User: I have a 70-residue minibinder against the PTS mannose transporter subunit IIAB from Companilactobacillus, possibly just one domain of it. How does it sit?

Target: MQTTNLVNEKNVILHLKAKNQRDAVVEIVKILVRNGYVKDESEFVRDVLDREKFTTTGIGNGIAIPHGKSKGVIQSTVIFARSDYGIDWNSLDDKPVYNIFLMAINSNDEADVHLHQLARLSEKMMDDNFVKAFEAGNNVPDLVKILNGEKDKA

Starting design: EKKKKEEKKEEKKELKEELKRLKKELKDEIEKMESSSGSSDDEKIEQLITAIIKLIFEIFKVKQEIKKLQ

Structure prediction before any mutation:
Amino acid sequence: MQTTNLVNEKNVILHLKAKNQRDAVVEIVKILVRNGYVKDESEFVRDVLDREKFTTTGIGNGIAIPHGKSKGVIQSTVIFARSDYGIDWNSLDDKPVYNIFLMAINSNDEADVHLHQLARLSEKMMDDNFVKAFEAGNNVPDLVKILNGEKDKA
Amino acid sequence: EKKKKEEKKEEKKELKEELKRLKKELKDEIEKMESSSGSSDDEKIEQLITAIIKLIFEIFKVKQEIKKLQ
């Protein structure tokens, strides 16, 4: 079985400059605008942050999975971003976040696109070898391979 | 002293069983979510996302608790 890509290489970002949640989301969304995935930055940033208010996406182990669905998204995608700084995300484990998977969904797409992306990510998070590998990755080409690779097939 | 060692071993066993149960619940929720594809009910979708996020956190938490007992 061939693996499907979780991320495009252009959407693997290291060394975020932001030091808080809002600035991190803004910085990431600006990259999605530059890369042609988002046309209305303000609308999409608001949607992501509003969703975060209802349920934190800081799921523990320095990982957050913010998400949004907006007409300002041109094409649904996932972007991985890493910060060298701990960012307060109101995480469920009360610890800072360093690794951010932001899921952007076009509002015209069927809901299953968003769910498929989350399902893929959720399955990878259960694999300790995956989590260890991506945390150790320190350059874009390696991280693209790790994030898009399939490590275990039944 | 032996009693404390036996309690720790039993707690670790209970945590490993909980971990197995949570992983199964996560897989079941993912399958439920994928079988609901095509739904346009945004509220139902957000409920499923919330459930999955919580299960991932619970799994991380249980793994950390097991690690503390080693």

Reply: Structures and outcomes here are all computed, with no measured affinity behind them. The binder's first helix lies along the target's Leu115, Ala119 and Met126. Its second lays hydrophobic side chains, including Ile53, Phe57 and Phe60, over the target's loops around Ile59. Binder Asp42, Glu46 and Lys63 form salt bridges with target Lys69, Arg51 and Asp128, respectively.

User: Should I expect F60L to boost binding?

Reply: No, expect a decline. Binder Phe60 rests against target Ile59, Gly60, Asn61 and Met125. Leucine only grazes the first three and misses Met125, so it probably fills this site less well.

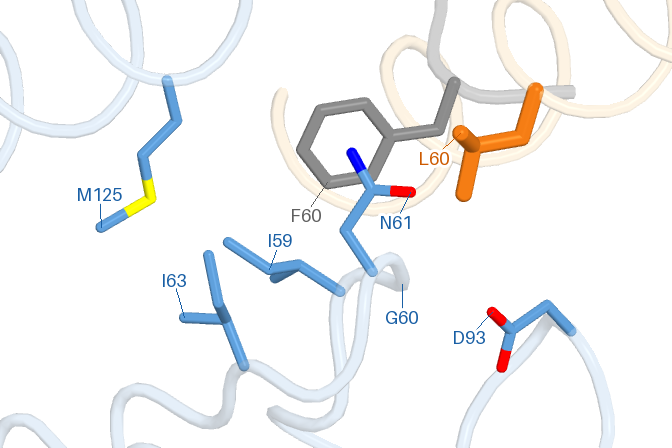
F60L beside target Ile59, Gly60, Asn61 and Met125, with the old side chain gray, the new one orange and target residues blue. Only one of the repeated predictions is pictured each time, with dashes for its possible hydrogen bonds; a bond that most other predictions lack is treated as absent in the text.

User: Do K23M, E46R and F57I make the binder stick better?

Reply: No, predicted binding is far worse, with no reliable pose. In the parent, Glu46 pairs with target Arg51, Phe57 covers target Ile59, Leu92 and Asp93, and Lys23 brushes target Met126. Arginine facing arginine may repel, but no single cause is isolated.

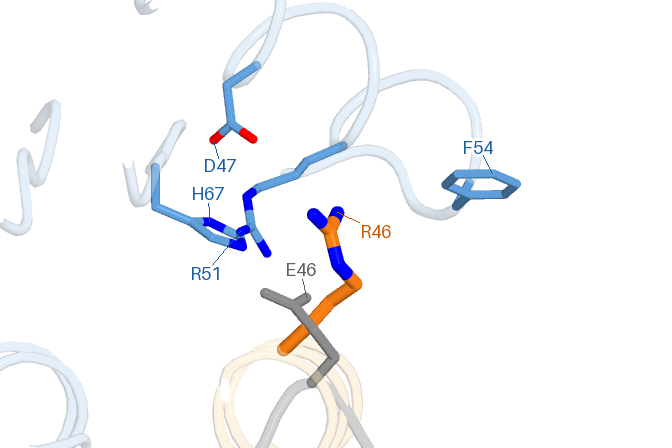
E46R laid onto the parent's pose, near target Arg51 and His67.

User: Where does the M33L variant land relative to the parent?

Reply: Above it in the predictions, so it becomes the parent. On the binder's first helix, Leu33 keeps methionine's contact with target Leu115 and adds Leu118, suggesting a snugger hydrophobic fit. Binder Glu34 also gains a hydrogen bond to target His116, though binder Ile52 leaves target Leu118.

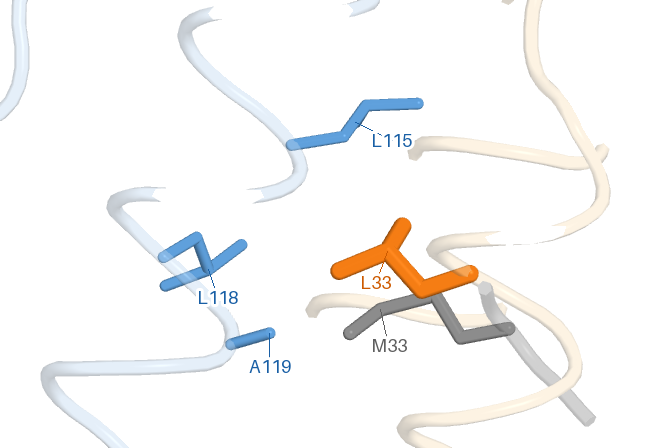
M33L beside target Leu115, Leu118 and Ala119.

User: Which way do S36F, F57Y and K67R shift affinity?

Reply: Upward, as predicted, and all three carry forward. The contacts don't explain why: binder Phe36 and Arg67 have no lasting contact with the target, while Tyr57 keeps target Leu92 and Asp93 but loses Ile59.

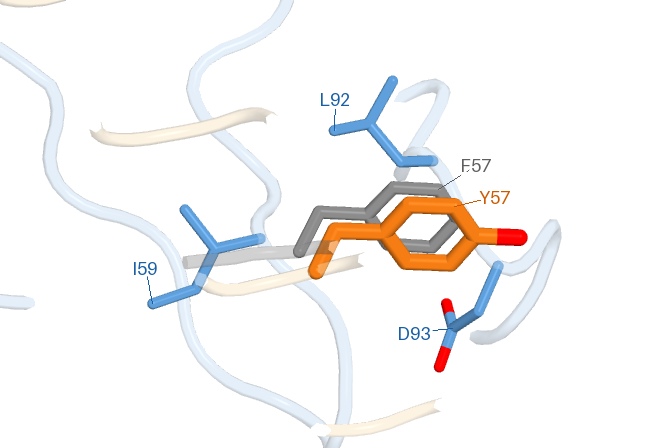
F57Y beside target Ile59, Leu92 and Asp93.

User: Should I expect a boost from L33W, E34S and I53V?

Reply: No, expect a large decline. Binder Trp33 trades target Leu118 for His116, Ser34 loses target Ala119, and the smaller Val53 no longer reaches target Thr57. Poorer packing on both helices may be responsible.

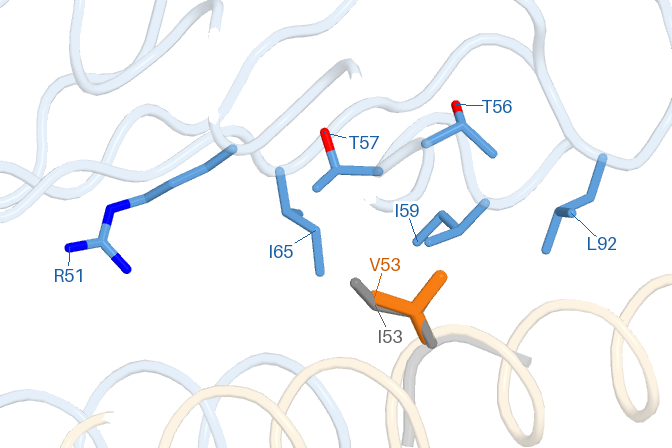
I53V beside target Thr57, Ile59 and Ile65.

User: Do I30M, D42G, F60L and R67L improve binding?

Reply: No, predicted binding is much worse, and the pose is uncertain. The parent's Ile30 lies against target Ala119, Ser122 and Glu123, while its Arg67 has no stable contact. Giving up both the binder's Phe60 ring and its Asp42 salt bridge to target Lys69 plausibly contributes.

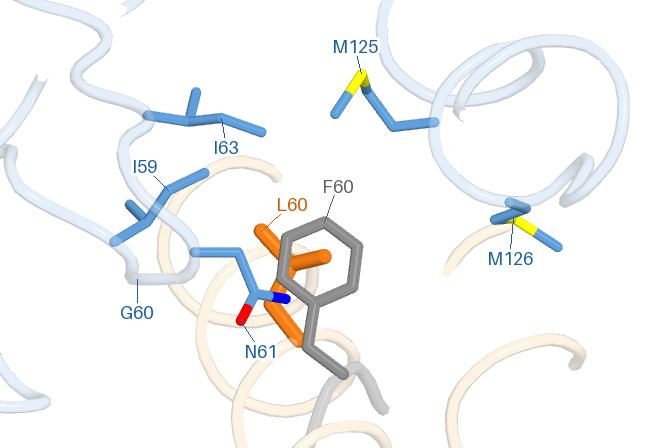
F60L beside target Ile59, Asn61, Ile63 and Met125.

User: Where does K63N land?

Reply: Above the parent in predicted binding, and it is kept. Binder Lys63 had a salt bridge to target Asp128 and a hydrogen bond to the target's Met126 backbone; asparagine simply rests against Asp128. The gain may come from elsewhere: binder Arg67 takes over the salt bridge, Phe60 reaches target Val131, and Lys27 meets target Met126.

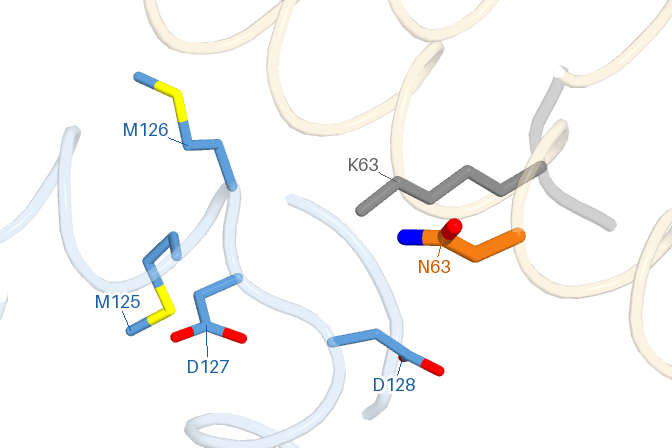
K63N beside target Met126 and Asp128.

User: Predict the direction for K27H, T50D, I53L and Q64N.

Reply: Upward; affinity likely rises, and this becomes the parent. Binder His27 adds a hydrogen bond to target Glu123, and Ile56 gains target Ile59. The other substitutions preserve their contacts: Asp50 hydrogen-bonds to target Thr55, Asn64 to target Asn61, and Leu53 covers target Thr57, Ile59 and Ile65. No one substitution can be credited.

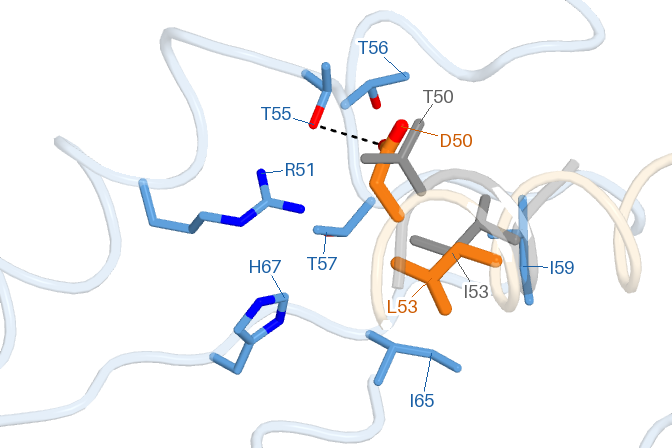
I53L and T50D beside target Thr55, Thr57, Ile59 and Ile65.

User: Should I expect L26A, F60Y and N63R to help?

Reply: No, expect little change, so the parent stays. Binder Ala26 still touches target Met126. Tyr60 keeps the ring's packing, and it and Arg63 add hydrogen bonds to the target backbone at Met125 and Met126, respectively. Losing binder Lys23's hold on target Met126 and Leu53's on target Ile65 may offset that.

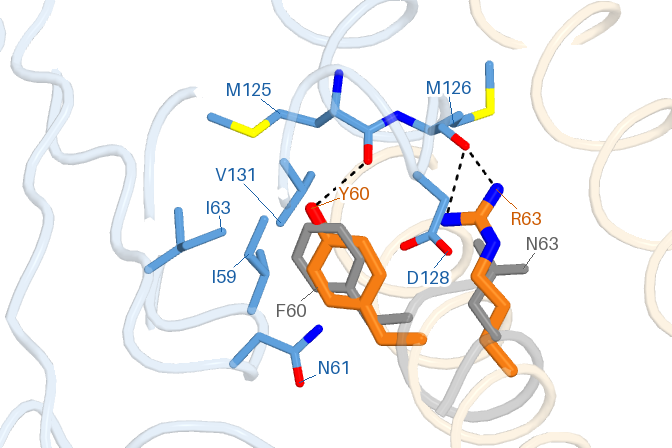
F60Y and N63R beside target Met125, Met126 and Asp128.

User: Do H27R, S37E and F60L make it stick better?

Reply: No, predicted binding stays roughly level. Binder Arg27 forms a salt bridge with target Glu123, but Glu37 brings negative charge near target Asp112, and Leu60 loses target Gly60, Ile63 and Met125. The bridge may compensate, or this parent may tolerate Leu60 better than the starting design does.

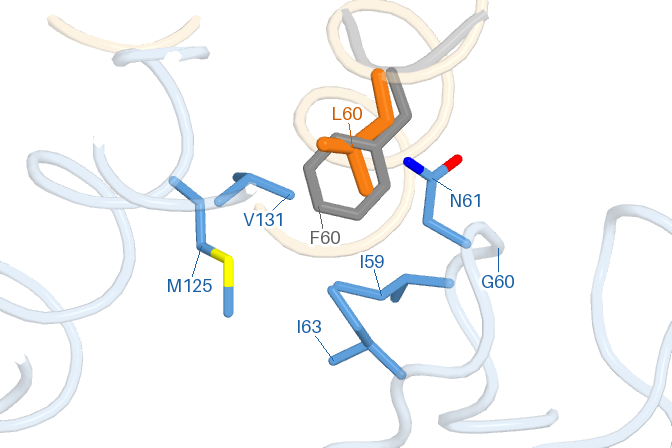
F60L beside target Gly60, Ile63, Met125 and Val131.

User: Where does K54E land?

Reply: On par in the predictions. Either side chain at binder position 54 only skims target Leu92, which probably explains why reversing the charge matters so little.

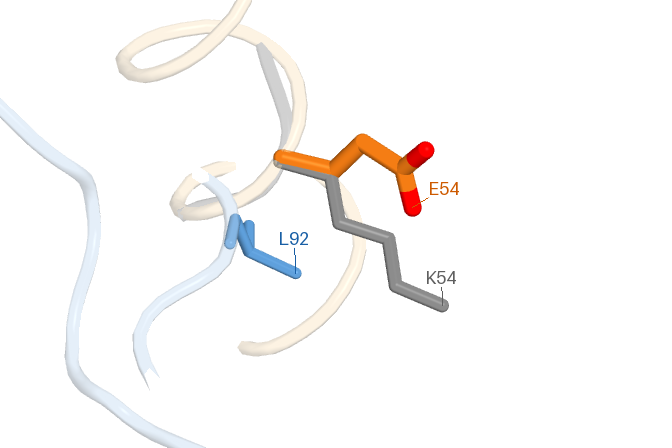
K54E near target Leu92.

User: Which way does I56L shift affinity?

Reply: Neither; affinity is likely unchanged. On the binder's second helix, both isomers nestle against target Ile59, Ser122 and Met125, so the branching seems unimportant.

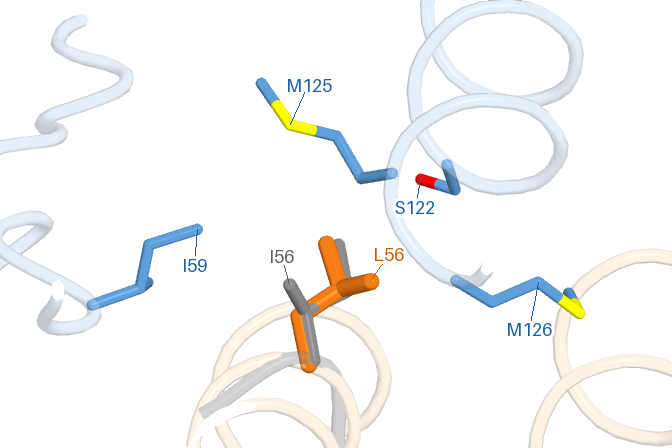
I56L beside target Ile59, Ser122 and Met125.

User: Should I expect E34L to boost binding?

Reply: No, expect about the same. Binder Glu34's hydrogen bond to target His116 gives way to leucine packing against target Leu115 and His116, with Ala119 retained. It looks like an even trade.

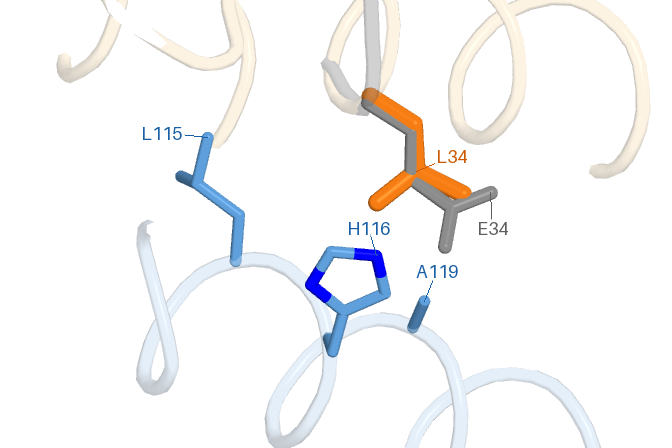
E34L beside target Leu115, His116 and Ala119.

User: Do E46R, I49R and F60Y improve binding?

Reply: No, predicted binding is worse, and the parent stays. Binder Arg46 loses glutamate's salt bridge to target Arg51 and hydrogen bond to target His67. Arg49 still touches target Leu118 but puts positive charge near Arg51. Tyr60 keeps most of the ring's contacts and appeared in a neutral variant, so the arginines are the likelier cause.

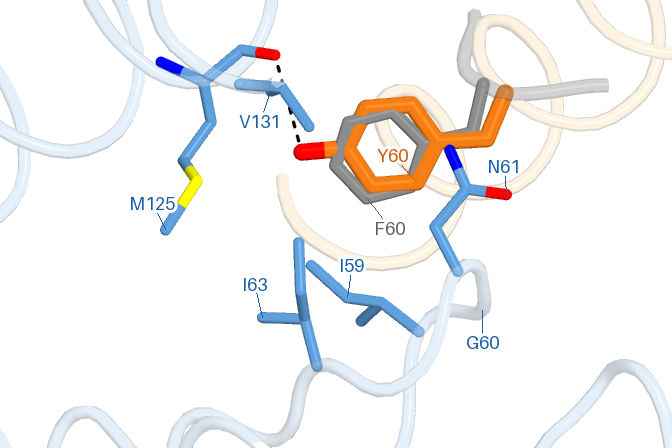
F60Y beside target Ile59, Asn61, Met125 and Val131.

User: Where does S37A land?

Reply: On par, as modelled. In the binder's loop, alanine replaces serine's hydrogen bond to target Asp112 with simple contact, suggesting that this bond adds little.

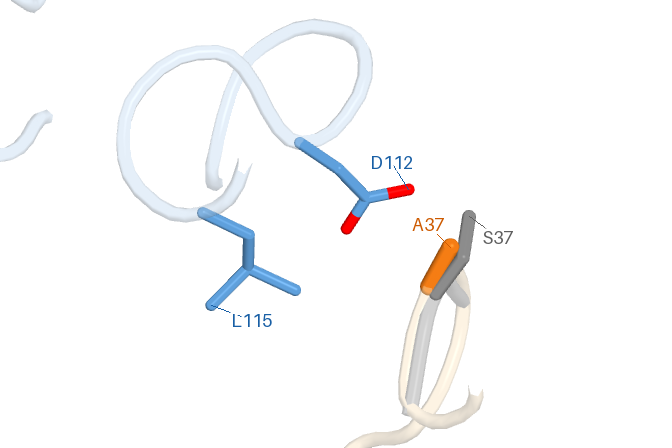
S37A near target Asp112 and Leu115.

User: Predict the direction for E46Q.

Reply: Neither direction; affinity likely holds. Binder Gln46 gives up the salt bridge but hydrogen-bonds to both target Arg51 and His67. A neutral polar partner appears to suffice.

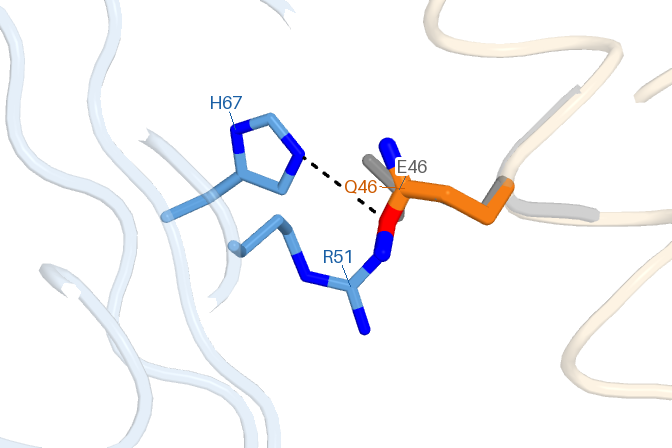
E46Q beside target Arg51 and His67.

User: Should I expect a boost from I45L?

Reply: No, expect no real change. Binder Ile45 only brushes target Leu115, and leucine adds just a glancing touch with target His114, so the position seems peripheral.

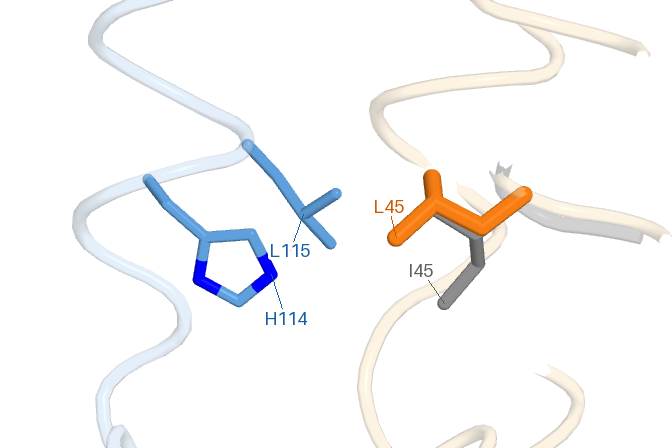
I45L near target His114 and Leu115.

User: Do E46K, Y57E and F60L make it stick better?

Reply: No, predicted binding is far worse, with no dependable pose. In the parent's arrangement, binder Lys46 would face target Arg51 and Glu57 would face target Asp93, both like-charge pairs. The variant also removes two rings that cover the target's loops. Any of these could contribute.

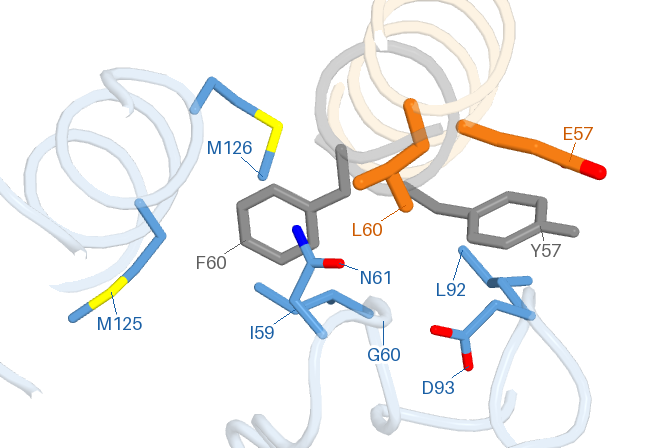
F60L and Y57E near target Ile59, Leu92, Asp93 and Met125.

User: Where does the E34S, D42G and F60N variant land?

Reply: Far below the parent in the predictions. Binder Ser34 loses the hydrogen bond to target His116, and Gly42 loses the salt bridge to target Lys69. Small, polar Asn60 makes only faint contacts and misses target Ile63 and Val131. Lost hydrophobic packing probably matters, though its share is unknown.

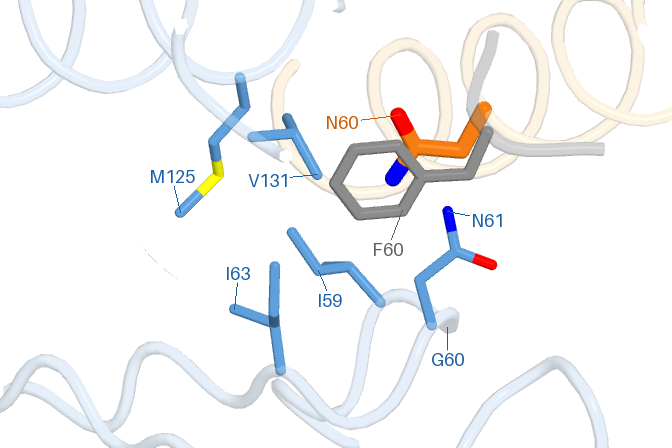
F60N near target Ile59, Ile63, Met125 and Val131.

User: Which design comes out best, and what does this target want?

Reply: The best carries M33L, S36F, F57Y, K67R, K63N, K27H, T50D, I53L and Q64N. It is predicted to bind far better than the start, with a confidently modelled interface.

Its sequence: EKKKKEEKKEEKKELKEELKRLKKELHDEIEKLESFSGSSDDEKIEQLIDAILKLIYEIFKVNNEIRKLQ

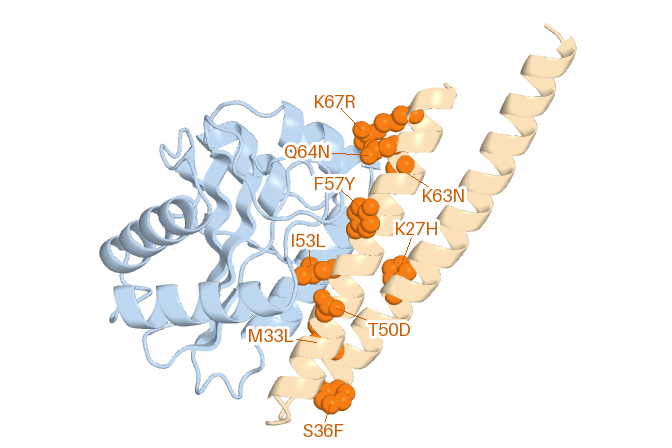
The final complex, with the target pale blue, the binder pale orange and side chains that differ from the start as orange spheres.

The predictions favor a hydrophobic strip across both binder helices. Leu33 suits target Leu115 and Leu118, Ile30 meets target Ala119, and leucine or isoleucine at binder positions 53 and 56 covers target Ile59. Aromatic rings are favored at binder position 57, by target Leu92, and at 60, between target Ile59, Met125 and Val131.

Around that strip, they favor polar partners: binder Glu46 or Gln46 for target Arg51, His27 or Arg27 for target Glu123, and Asn63 with Arg67 near target Asp128. Binder Asp42 seems worth keeping for target Lys69, though it never changes alone. Binder positions 34, 37, 45 and 54 tolerate the single substitutions tried.

The predictions argue against positive charge near target Arg51 and against losing the binder's rings at 57 and 60. Much of that evidence comes from combined substitutions, and Leu60 is tolerated in one combination.